A tyrosine on a helix, with methionines, a phenylalanine and several basic side chains nearby, marks the site where an antibody Fv meets a DUF167 domain-containing protein from Candidatus Pacearchaeota. All structures and outcomes described here are computed predictions, unverified by experiment.

Target: MKSDVVVKVKPGSIKRSIEHFGENRYLIKTDSINNDEINKDVLFMLSKYMGVPTTKLEFKSGISSNDKILQII

Starting Fv: VH: QVQLVQSGAEVKKPGASVKVSCKASGYTSTGLPLSWVRQAPGQGIEWMGWISPDNDYTNYAQKVQGRVTMTTDRSTSTAYMDLRSLRSDDTAVYYCARPRLIDDGTLDIDEYDFVWGQGTTVTVSS VL: DVVMTQSPLSLPVTLGQPASISCRSSQSDPDFPLSDFLNWFQQRPGQSPRRLIYKASNRASGVPDRFSGSGSGTDFTLKISRVEAEDVGFYYCMQWLHTPETFGGGTKVEIK

The two are predicted to dock like this:
Amino acid sequence: MKSDVVVKVKPGSIKRSIEHFGENRYLIKTDSINNDEINKDVLFMLSKYMGVPTTKLEFKSGISSNDKILQII
Amino acid sequence: QVQLVQSGAEVKKPGASVKVSCKASGYTSTGLPLSWVRQAPGQGIEWMGWISPDNDYTNYAQKVQGRVTMTTDRSTSTAYMDLRSLRSDDTAVYYCARPRLIDDGTLDIDEYDFVWGQGTTVTVSS
Amino acid sequence: DVVMTQSPLSLPVTLGQPASISCRSSQSDPDFPLSDFLNWFQQRPGQSPRRLIYKASNRASGVPDRFSGSGSGTDFTLKISRVEAEDVGFYYCMQWLHTPETFGGGTKVEIK
């Protein structure tokens, strides 16, 4: 399995985007401010960038935080 | 700017195989999923499958399952689509496509787009 | 897979007249409005597809203002206010919310 996927979230952004910084580090901008919507956006955007189904992405930590760690299962 | 350059036209007989290549130029093509589609003469686009090179995932359309293999070679930034047991109804223009990035690393969710290869004509005839 | 149904499949149009193409999705999503993930593509003869409309109604850069998109829920429309000779070709809707991305069957626009 690959190493952890590290995500920084900027909620309430005007744009929606995902930027890759190498070594499984991402910055995700979302227009959502609701935690559940943010988490759905994170799964969606990682899936689209990485080409991995959302069902293969699992939160390790940070479900309620702008600093999240996921893993590919 | 990222460009996808495909191999040249092929003429094949039924039962043969064809391997179409798709080479990315520019830096930011690694790791992104790549799709293959085809368009038979006078018809619309048919999705064939996609490959995620960093995660070893492939997904093939049911109509071509068992006859197609999609691979990548990271050292040359080239993807391949190998279609076997060709039939006359496989005559089509084959395209590779990949999500467009801005600033060489950002996928814009609001203005989602593809970068397309120029197409490879495959003709299957007796 | 999400099925995108276009109509008409063939659209002969007189130069200077309007054209309208509809697209319907087999699915909706309670959390993500499909209109945010609905693109229209144009494919001129012998060329690769190009994006015309994104997010159902926004024209891509360089697309003439005679092209417009609309719709919500599962029903979407592409309109060309006055068809020009260069508009001949295939038009596709595409959804990219659900994997795999799926295209409509295409609408062939031709001058009659």
């Amino acid at each position: 399995m690959k190493s952890d996927v590290v995500v920084k979230v900027k909620p309430g952004s005007i744009k929606r985007s995902i930027e890759h910084f190498g070594e499984n580090r991402y910055l995700i901008k979302t227009d959502s401010i609701n935690n559940d919507e943010i988490n759905k956006d994170v799964l969606f955007m990682l899936s689209k960038y990485m080409g991995v189904p959302t069902t293969k992405l699992e939160f390790k930590s940070g479900i309620s935080s702008n600093d999240k760690i996921l893993q590919i299962i | 700017q990222v460009q996808l350059v495909q191999s040249g036209a092929e003429v094949k007989k039924p039962g043969a195989s064809v391997k179409v290549s798709c080479k990315a130029s520019g830096y930011t093509s690694t790791g992104l999923p790549l799709s293959w589609v085809r368009q038979a003469p006078g018809q619309g686009i048919e999705w064939m499958g996609w490959i995620s090179p960093d995660n070893d995932y492939t997904n093939y359309a049911q109509k071509v399952q068992g006859r197609v293999t999609m691979t990548t070679d990271r050292s040359t930034s080239t993807a391949y689509m190998d279609l076997r047991s060709l039939r006359s109804d496989d005559t089509a223009v084959y395209y590779c496509a990949r999500p467009r990035l801005i600033d060489d690393g950002t996928l814009d969710i609001d203005e989602y787009d593809f970068v397309w290869g120029q197409g490879t004509t495959v003709t299957v005839s007796s | 897979d999400v099925v995108m149904t276009q109509s008409p499949l063939s659209l002969p149009v007189t130069l200077g007249q309007p054209a309208s193409i509809s697209c319907r999705s087999s699915q909706s999503d309670p959390d993500f409005p499909l209109s945010d993930f609905l693109n229209w593509f144009q494919q001129r003869p012998g060329q690769s597809p190009r994006r015309l409309i994104y997010k159902a109604s926004n024209r891509a850069s360089g697309v003439p203002d005679r092209f417009s998109g609309s719709g919500s829920g599962t029903d979407f429309t592409l309109k060309i206010s006055r068809v020009e000779a260069e508009d001949v070709g295939f038009y596709y809707c595409m959804q990219w919310l659900h994997t795999p991305e799926t295209f409509g069957g295409g609408t062939k626009v031709e001058i009659k």

Antibody residues are marked HC (heavy chain) or LC (light chain) and numbered sequentially along each chain. Unmarked residues belong to the target.

## LC Phe32 to Leu

LC Phe32, in CDR-L1, rests against Lys40. With the starting design as the baseline, leucine raises predicted affinity, and this variant becomes the current lead. The leucine finds no lasting partner and LC Asp36 loses a salt bridge to Arg16, so the contacts do not explain the gain.

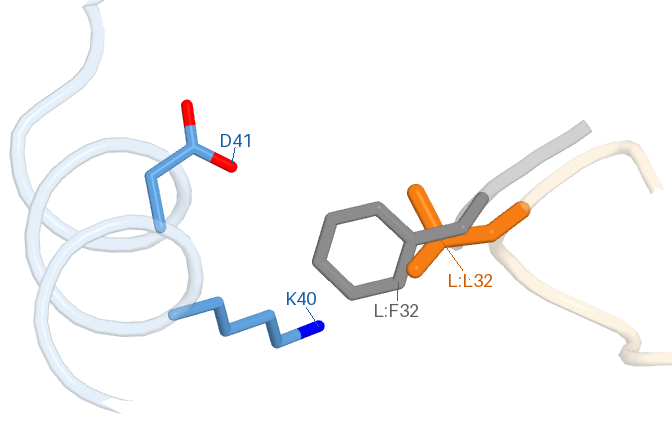
LC Phe32 (gray) to Leu (orange), with target Lys40 and Asp41 in blue. Here and below, any dashes link polar atoms that lie close in one sampled model; only those that persist from model to model count as bonds in the text.

## HC Gly105 to Ser

In CDR-H3, the backbone of HC Gly105 hydrogen-bonds to Tyr49. The serine variant is predicted to bind more strongly than the current lead and replaces it. Serine keeps that bond and restores a main-chain pairing with His20 seen in the starting design. A residue less flexible than glycine may steady the loop along the target's strand.

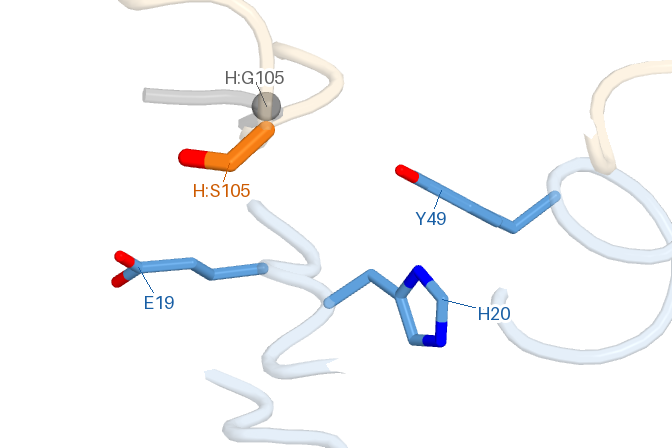
HC Gly105 to Ser, with Glu19, His20 and Tyr49.

## HC Asn55 to Phe

HC Asn55, in CDR-H2, hydrogen-bonds to the Met50 backbone and touches Val52. The computed result for phenylalanine is parity with the current lead, which stands. The ring lies against Met50, Val52 and Ile72, apparently an even trade of polar for nonpolar contact.

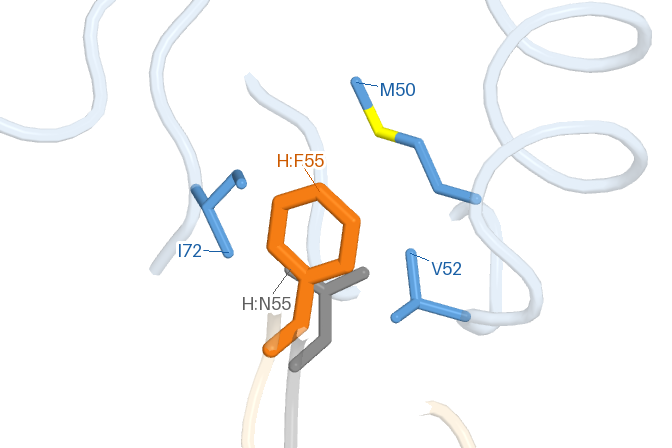
HC Asn55 to Phe, with Met50, Val52 and Ile72.

## Substitutions in CDR-H2, H3 and L3

This variant combines HC Tyr57 to Val, HC Leu107 to Ile, LC Trp96 to Tyr and LC Glu101 to Arg. Beforehand, HC Tyr57 covers Val52 and Pro53, HC Leu107 meets Ile18, Lys48 and Tyr49, and both LC residues engage Lys48. Together the substitutions sharply lower predicted affinity and are set aside.

HC Val57 only grazes Val52, HC Ile107 loses packing with Ile18 and Lys48, and LC Arg101 cannot form the glutamate's salt bridge. Thinner packing and reversed charge may both contribute.

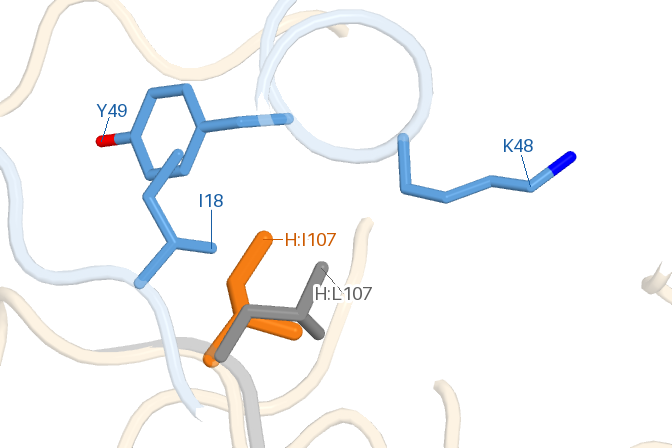
HC Leu107 to Ile, with Ile18, Lys48 and Tyr49.

## LC Trp96 to Tyr

LC Trp96, in CDR-L3, leans on Phe44 and Lys48, and its backbone hydrogen-bonds to the lysine. With tyrosine alone, the variant is expected to bind more strongly and becomes the current lead. The hydrogen bond survives, the ring contacts recede, and HC Ile109 now reaches Lys48. The smaller ring may let the lysine settle differently. The preceding loss therefore probably stems from the other substitutions or their combination.

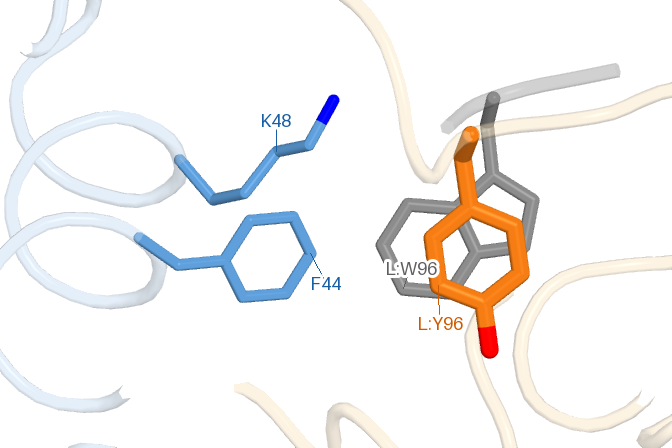
LC Trp96 to Tyr, with Phe44 and Lys48.

## HC Asn55 to Phe, revisited

In the updated lead, HC Asn55 still contacts the Met50 backbone and Val52. Phenylalanine again gives parity in modelled binding and is not adopted. It meets Met50, Val52 and Ile72 as before, suggesting that this patch accepts either chemistry.

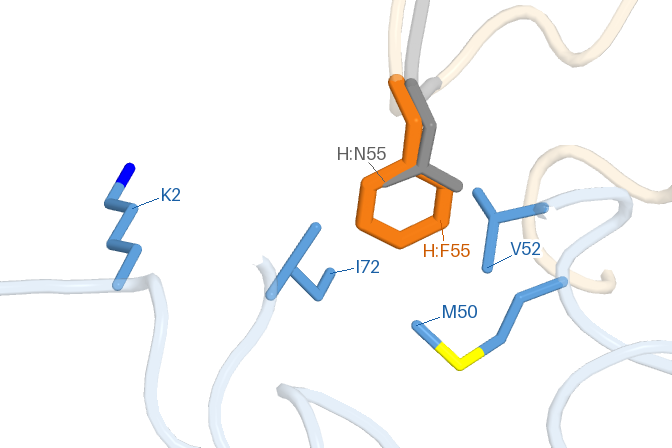
HC Asn55 to Phe, with Lys2, Met50, Val52 and Ile72.

## HC Asp110 to Glu

HC Asp110, in CDR-H3, holds Arg16 through a salt bridge, packing and a hydrogen bond to the arginine's backbone. Glutamate greatly lowers predicted affinity relative to the current lead. It abandons Arg16 and merely rests against Lys15. Since the charge is unchanged, the extra methylene probably carries the carboxylate out of position.

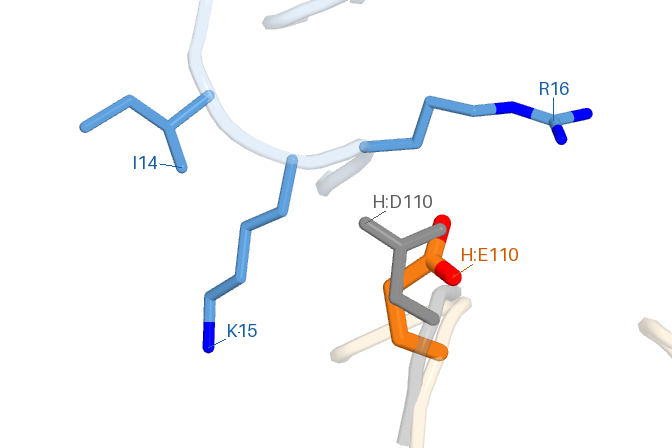
HC Asp110 to Glu, with Ile14, Lys15 and Arg16.

## HC Leu101 to Ile

HC Leu101, early in CDR-H3, sits against Tyr49. The isoleucine variant is predicted to bind less strongly than the current lead. It keeps no stable target contact, perhaps because branching nearer the backbone draws its bulk away from the ring.

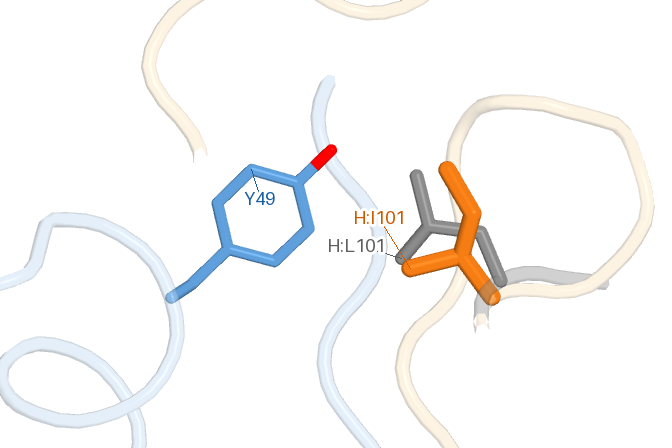
HC Leu101 to Ile, with Tyr49.

## Substitutions in CDR-H2, H3, L1 and L3

Here HC Trp50 to Tyr accompanies HC Asp108 to Asn, LC Asp31 to Phe and LC Glu101 to Trp. The original tryptophan covers Gly51, while the acids pair with Lys15, Lys40 and Lys48, respectively. The computed result is a large loss relative to the current lead. The variant cannot be placed reliably on the target, so its contacts are unknown. Stripping negative charge from opposite a basic surface is a plausible cause.

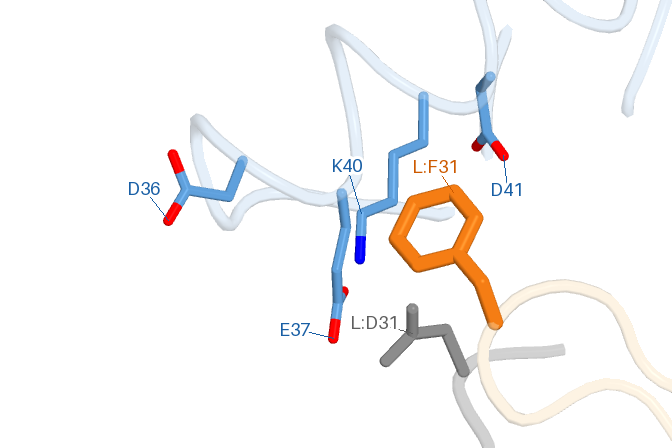
LC Asp31 to Phe, overlaid on the earlier design's pose, with target Asp36, Glu37, Lys40 and Asp41.

## LC Glu101 to Val

LC Glu101, in CDR-L3, forms a salt bridge with Lys48. Against the current lead, valine lowers predicted affinity. It has no persistent partner, and new contacts elsewhere, including LC Tyr96 with Phe44, seem not to compensate. Every replacement of this glutamate accompanies a loss, consistent with Lys48 favoring a countercharge.

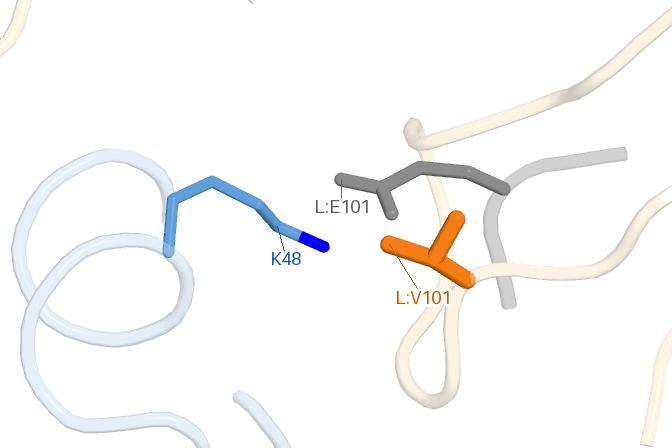
LC Glu101 to Val, with Lys48.

## HC Ser105 to His

The backbone of HC Ser105 bonds to His20 and Tyr49. The histidine variant is expected to bind about as strongly as the current lead, so serine stays. Only the His20 pairing persists, which suggests that main-chain geometry matters more here than side-chain size.

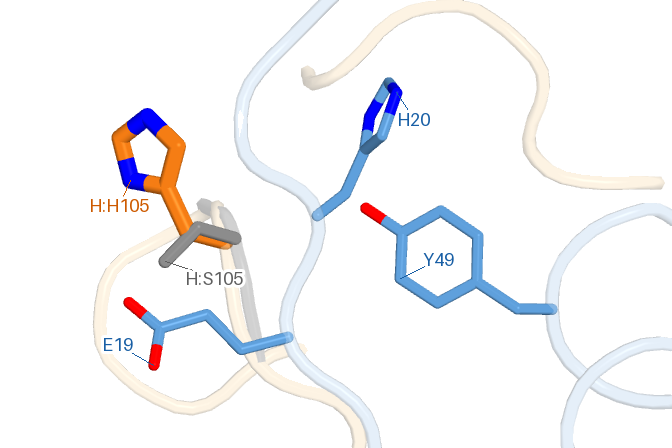
HC Ser105 to His, with Glu19, His20 and Tyr49.

## HC Ile109 to Tyr

HC Ile109, in CDR-H3, pairs backbones with Arg16 and nestles among Arg16, Met45 and Lys48. For tyrosine, the result is a steep loss in predicted binding relative to the current lead. Its contacts extend to Ser17, Ile18, Phe44 and the backbones of Met45 and Tyr49. However, HC Leu101 loses Tyr49, and HC Leu107 loses packing with Ile18 and Lys48. The ring appears to gain its contacts by displacing its neighbors.

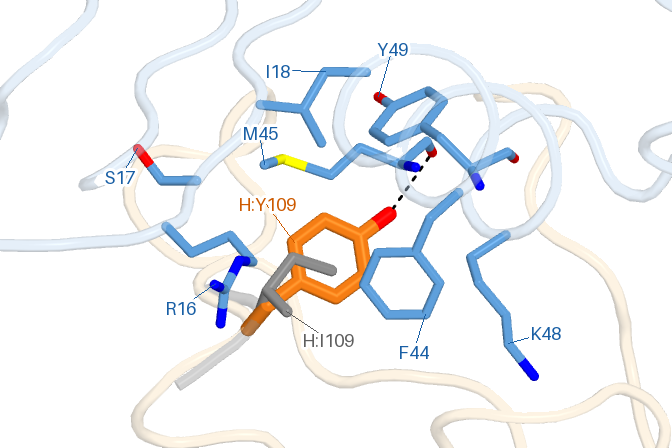
HC Ile109 to Tyr, with Arg16, Ile18, Phe44, Met45, Lys48 and Tyr49.

## HC Ile109 to Trp

Tryptophan next takes the isoleucine's place among Arg16, Met45 and Lys48. Modelled affinity falls far below that of the current lead. The indole adds Ser17 and Phe44, but HC Leu101, HC Thr106 and HC Leu107 all shed contacts, again suggesting crowding.

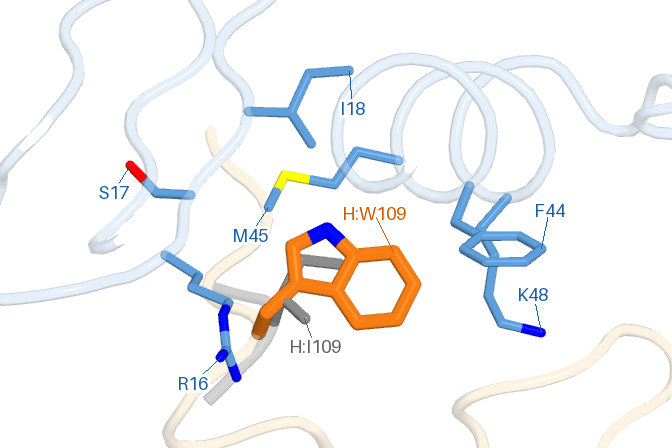
HC Ile109 to Trp, with Arg16, Ser17, Phe44, Met45 and Lys48.

## Substitutions in CDR-H1, L1 and L3

This variant joins HC Gly31 to Leu, HC Leu32 to Met, LC Phe37 to Tyr and LC Thr99 to Met. HC Leu32 contacts Tyr49 and LC Phe37 contacts Phe44, while the glycine and threonine only skim the target. The variant is predicted to bind more strongly and becomes the current lead.

LC Tyr37 retains Phe44 and adds packing and a hydrogen bond with Arg16. HC Met32 stays on Tyr49, whereas HC Leu31 and LC Met99 find no firm partners and HC Asn55 disengages. The new hydroxyl could explain the gain, but no variant tests it alone.

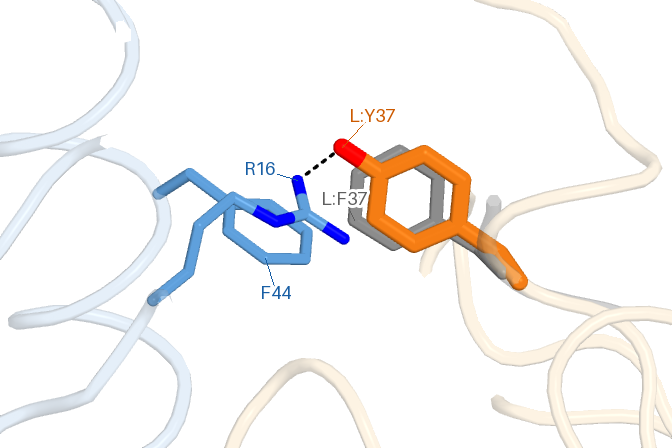
LC Phe37 to Tyr, with Arg16 and Phe44.

## HC Ile109 to Gln

HC Ile109 now touches Arg16, Phe44 and Met45. The computed result for glutamine is a loss relative to the current lead. It adds hydrogen bonding to Arg16 but gives up Phe44. A polar amide probably suits these nonpolar surroundings poorly, though it costs less than the aromatic rings.

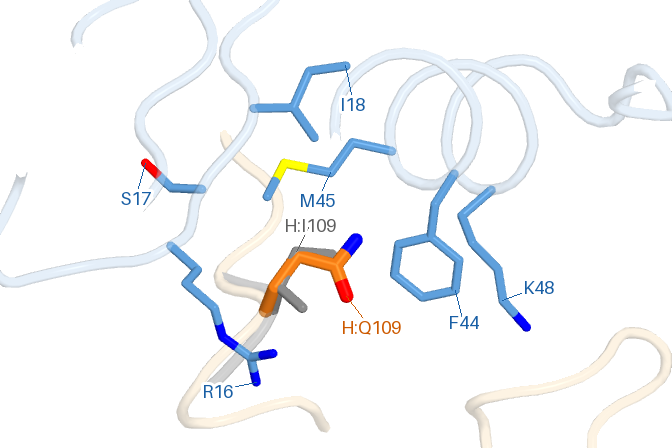
HC Ile109 to Gln, with Arg16, Phe44 and Met45.

## HC Leu101 to Gly

HC Leu101 still lies against Tyr49. With the current lead as the baseline, glycine greatly lowers predicted affinity. The contact vanishes, and new hydrogen bonds from CDR-H2 to the Met50 and Gly51 backbones apparently cannot replace it. As with isoleucine, the likely deficit is poor coverage of Tyr49, perhaps compounded by a looser loop.

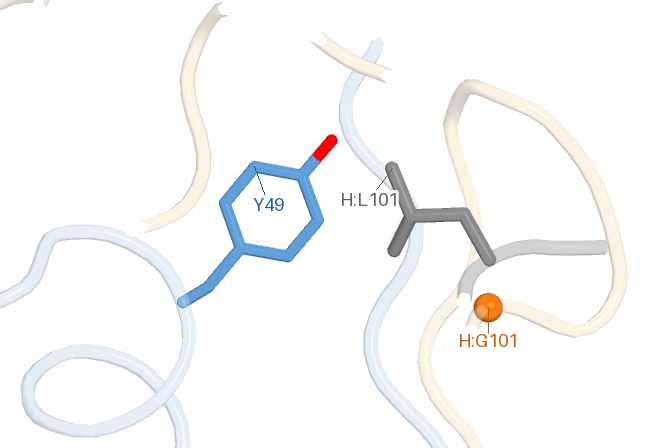
HC Leu101 to Gly, with Tyr49.

## HC Asp108 to Trp

HC Asp108, in CDR-H3, forms a salt bridge with Lys15. The tryptophan variant is expected to bind less strongly than the current lead. Its ring only brushes Lys15, Arg16 and Ser17, and HC Asp110 loses its bond to the Arg16 backbone. Glancing contact seems a poor exchange for a charge pair.

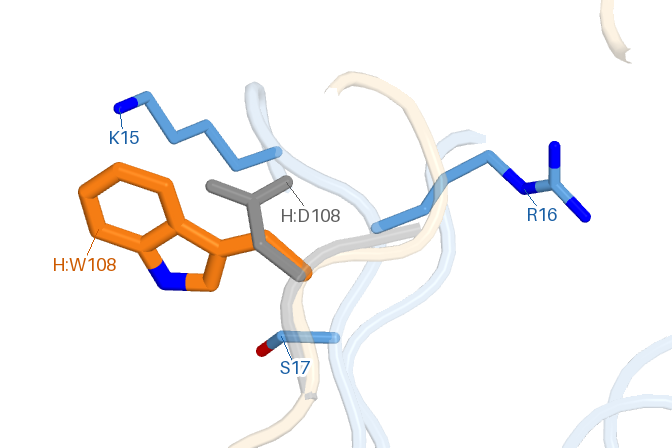
HC Asp108 to Trp, with Lys15, Arg16 and Ser17.

## What the target favors

The best design is predicted to bind far more strongly than the starting Fv. It carries HC Leu31, HC Met32, HC Ser105, LC Leu32, LC Tyr37, LC Tyr96 and LC Met99.

Final Fv: VH: QVQLVQSGAEVKKPGASVKVSCKASGYTSTLMPLSWVRQAPGQGIEWMGWISPDNDYTNYAQKVQGRVTMTTDRSTSTAYMDLRSLRSDDTAVYYCARPRLIDDSTLDIDEYDFVWGQGTTVTVSS VL: DVVMTQSPLSLPVTLGQPASISCRSSQSDPDLPLSDYLNWFQQRPGQSPRRLIYKASNRASGVPDRFSGSGSGTDFTLKISRVEAEDVGFYYCMQYLHMPETFGGGTKVEIK

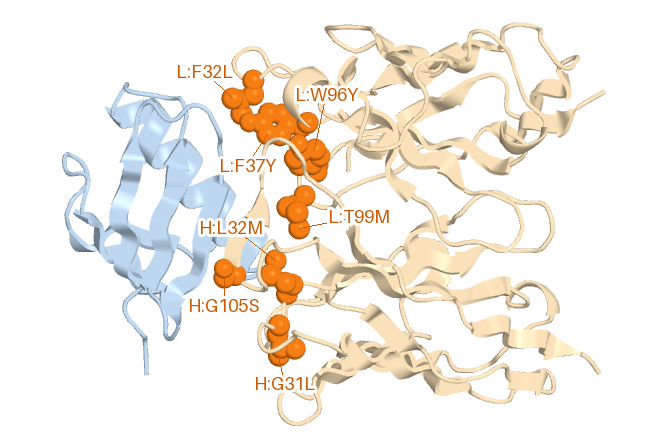
The final complex, with the target pale blue, the binder pale orange and the substituted side chains as orange spheres.

The predictions favor a CDR-H3 that pairs its backbone with Arg16, Ile18 and His20, with serine or histidine rather than glycine at HC 105. Aliphatic side chains meet the helix: HC Leu101 and HC Leu107 at Tyr49, and HC Ile109 at Phe44 and Met45. Acids answer the basic residues, with HC Asp108 at Lys15, the short HC Asp110 at Arg16 and LC Glu101 at Lys48. Tyrosine is favored at LC 96 and possibly LC 37, and leucine at LC 32, while HC 55 accepts asparagine or phenylalanine.

The same predictions argue against removing those acids, lengthening HC Asp110, reshaping or trimming HC Leu101, and placing an aromatic ring or an amide at HC 109, even when the new side chain makes more contacts of its own.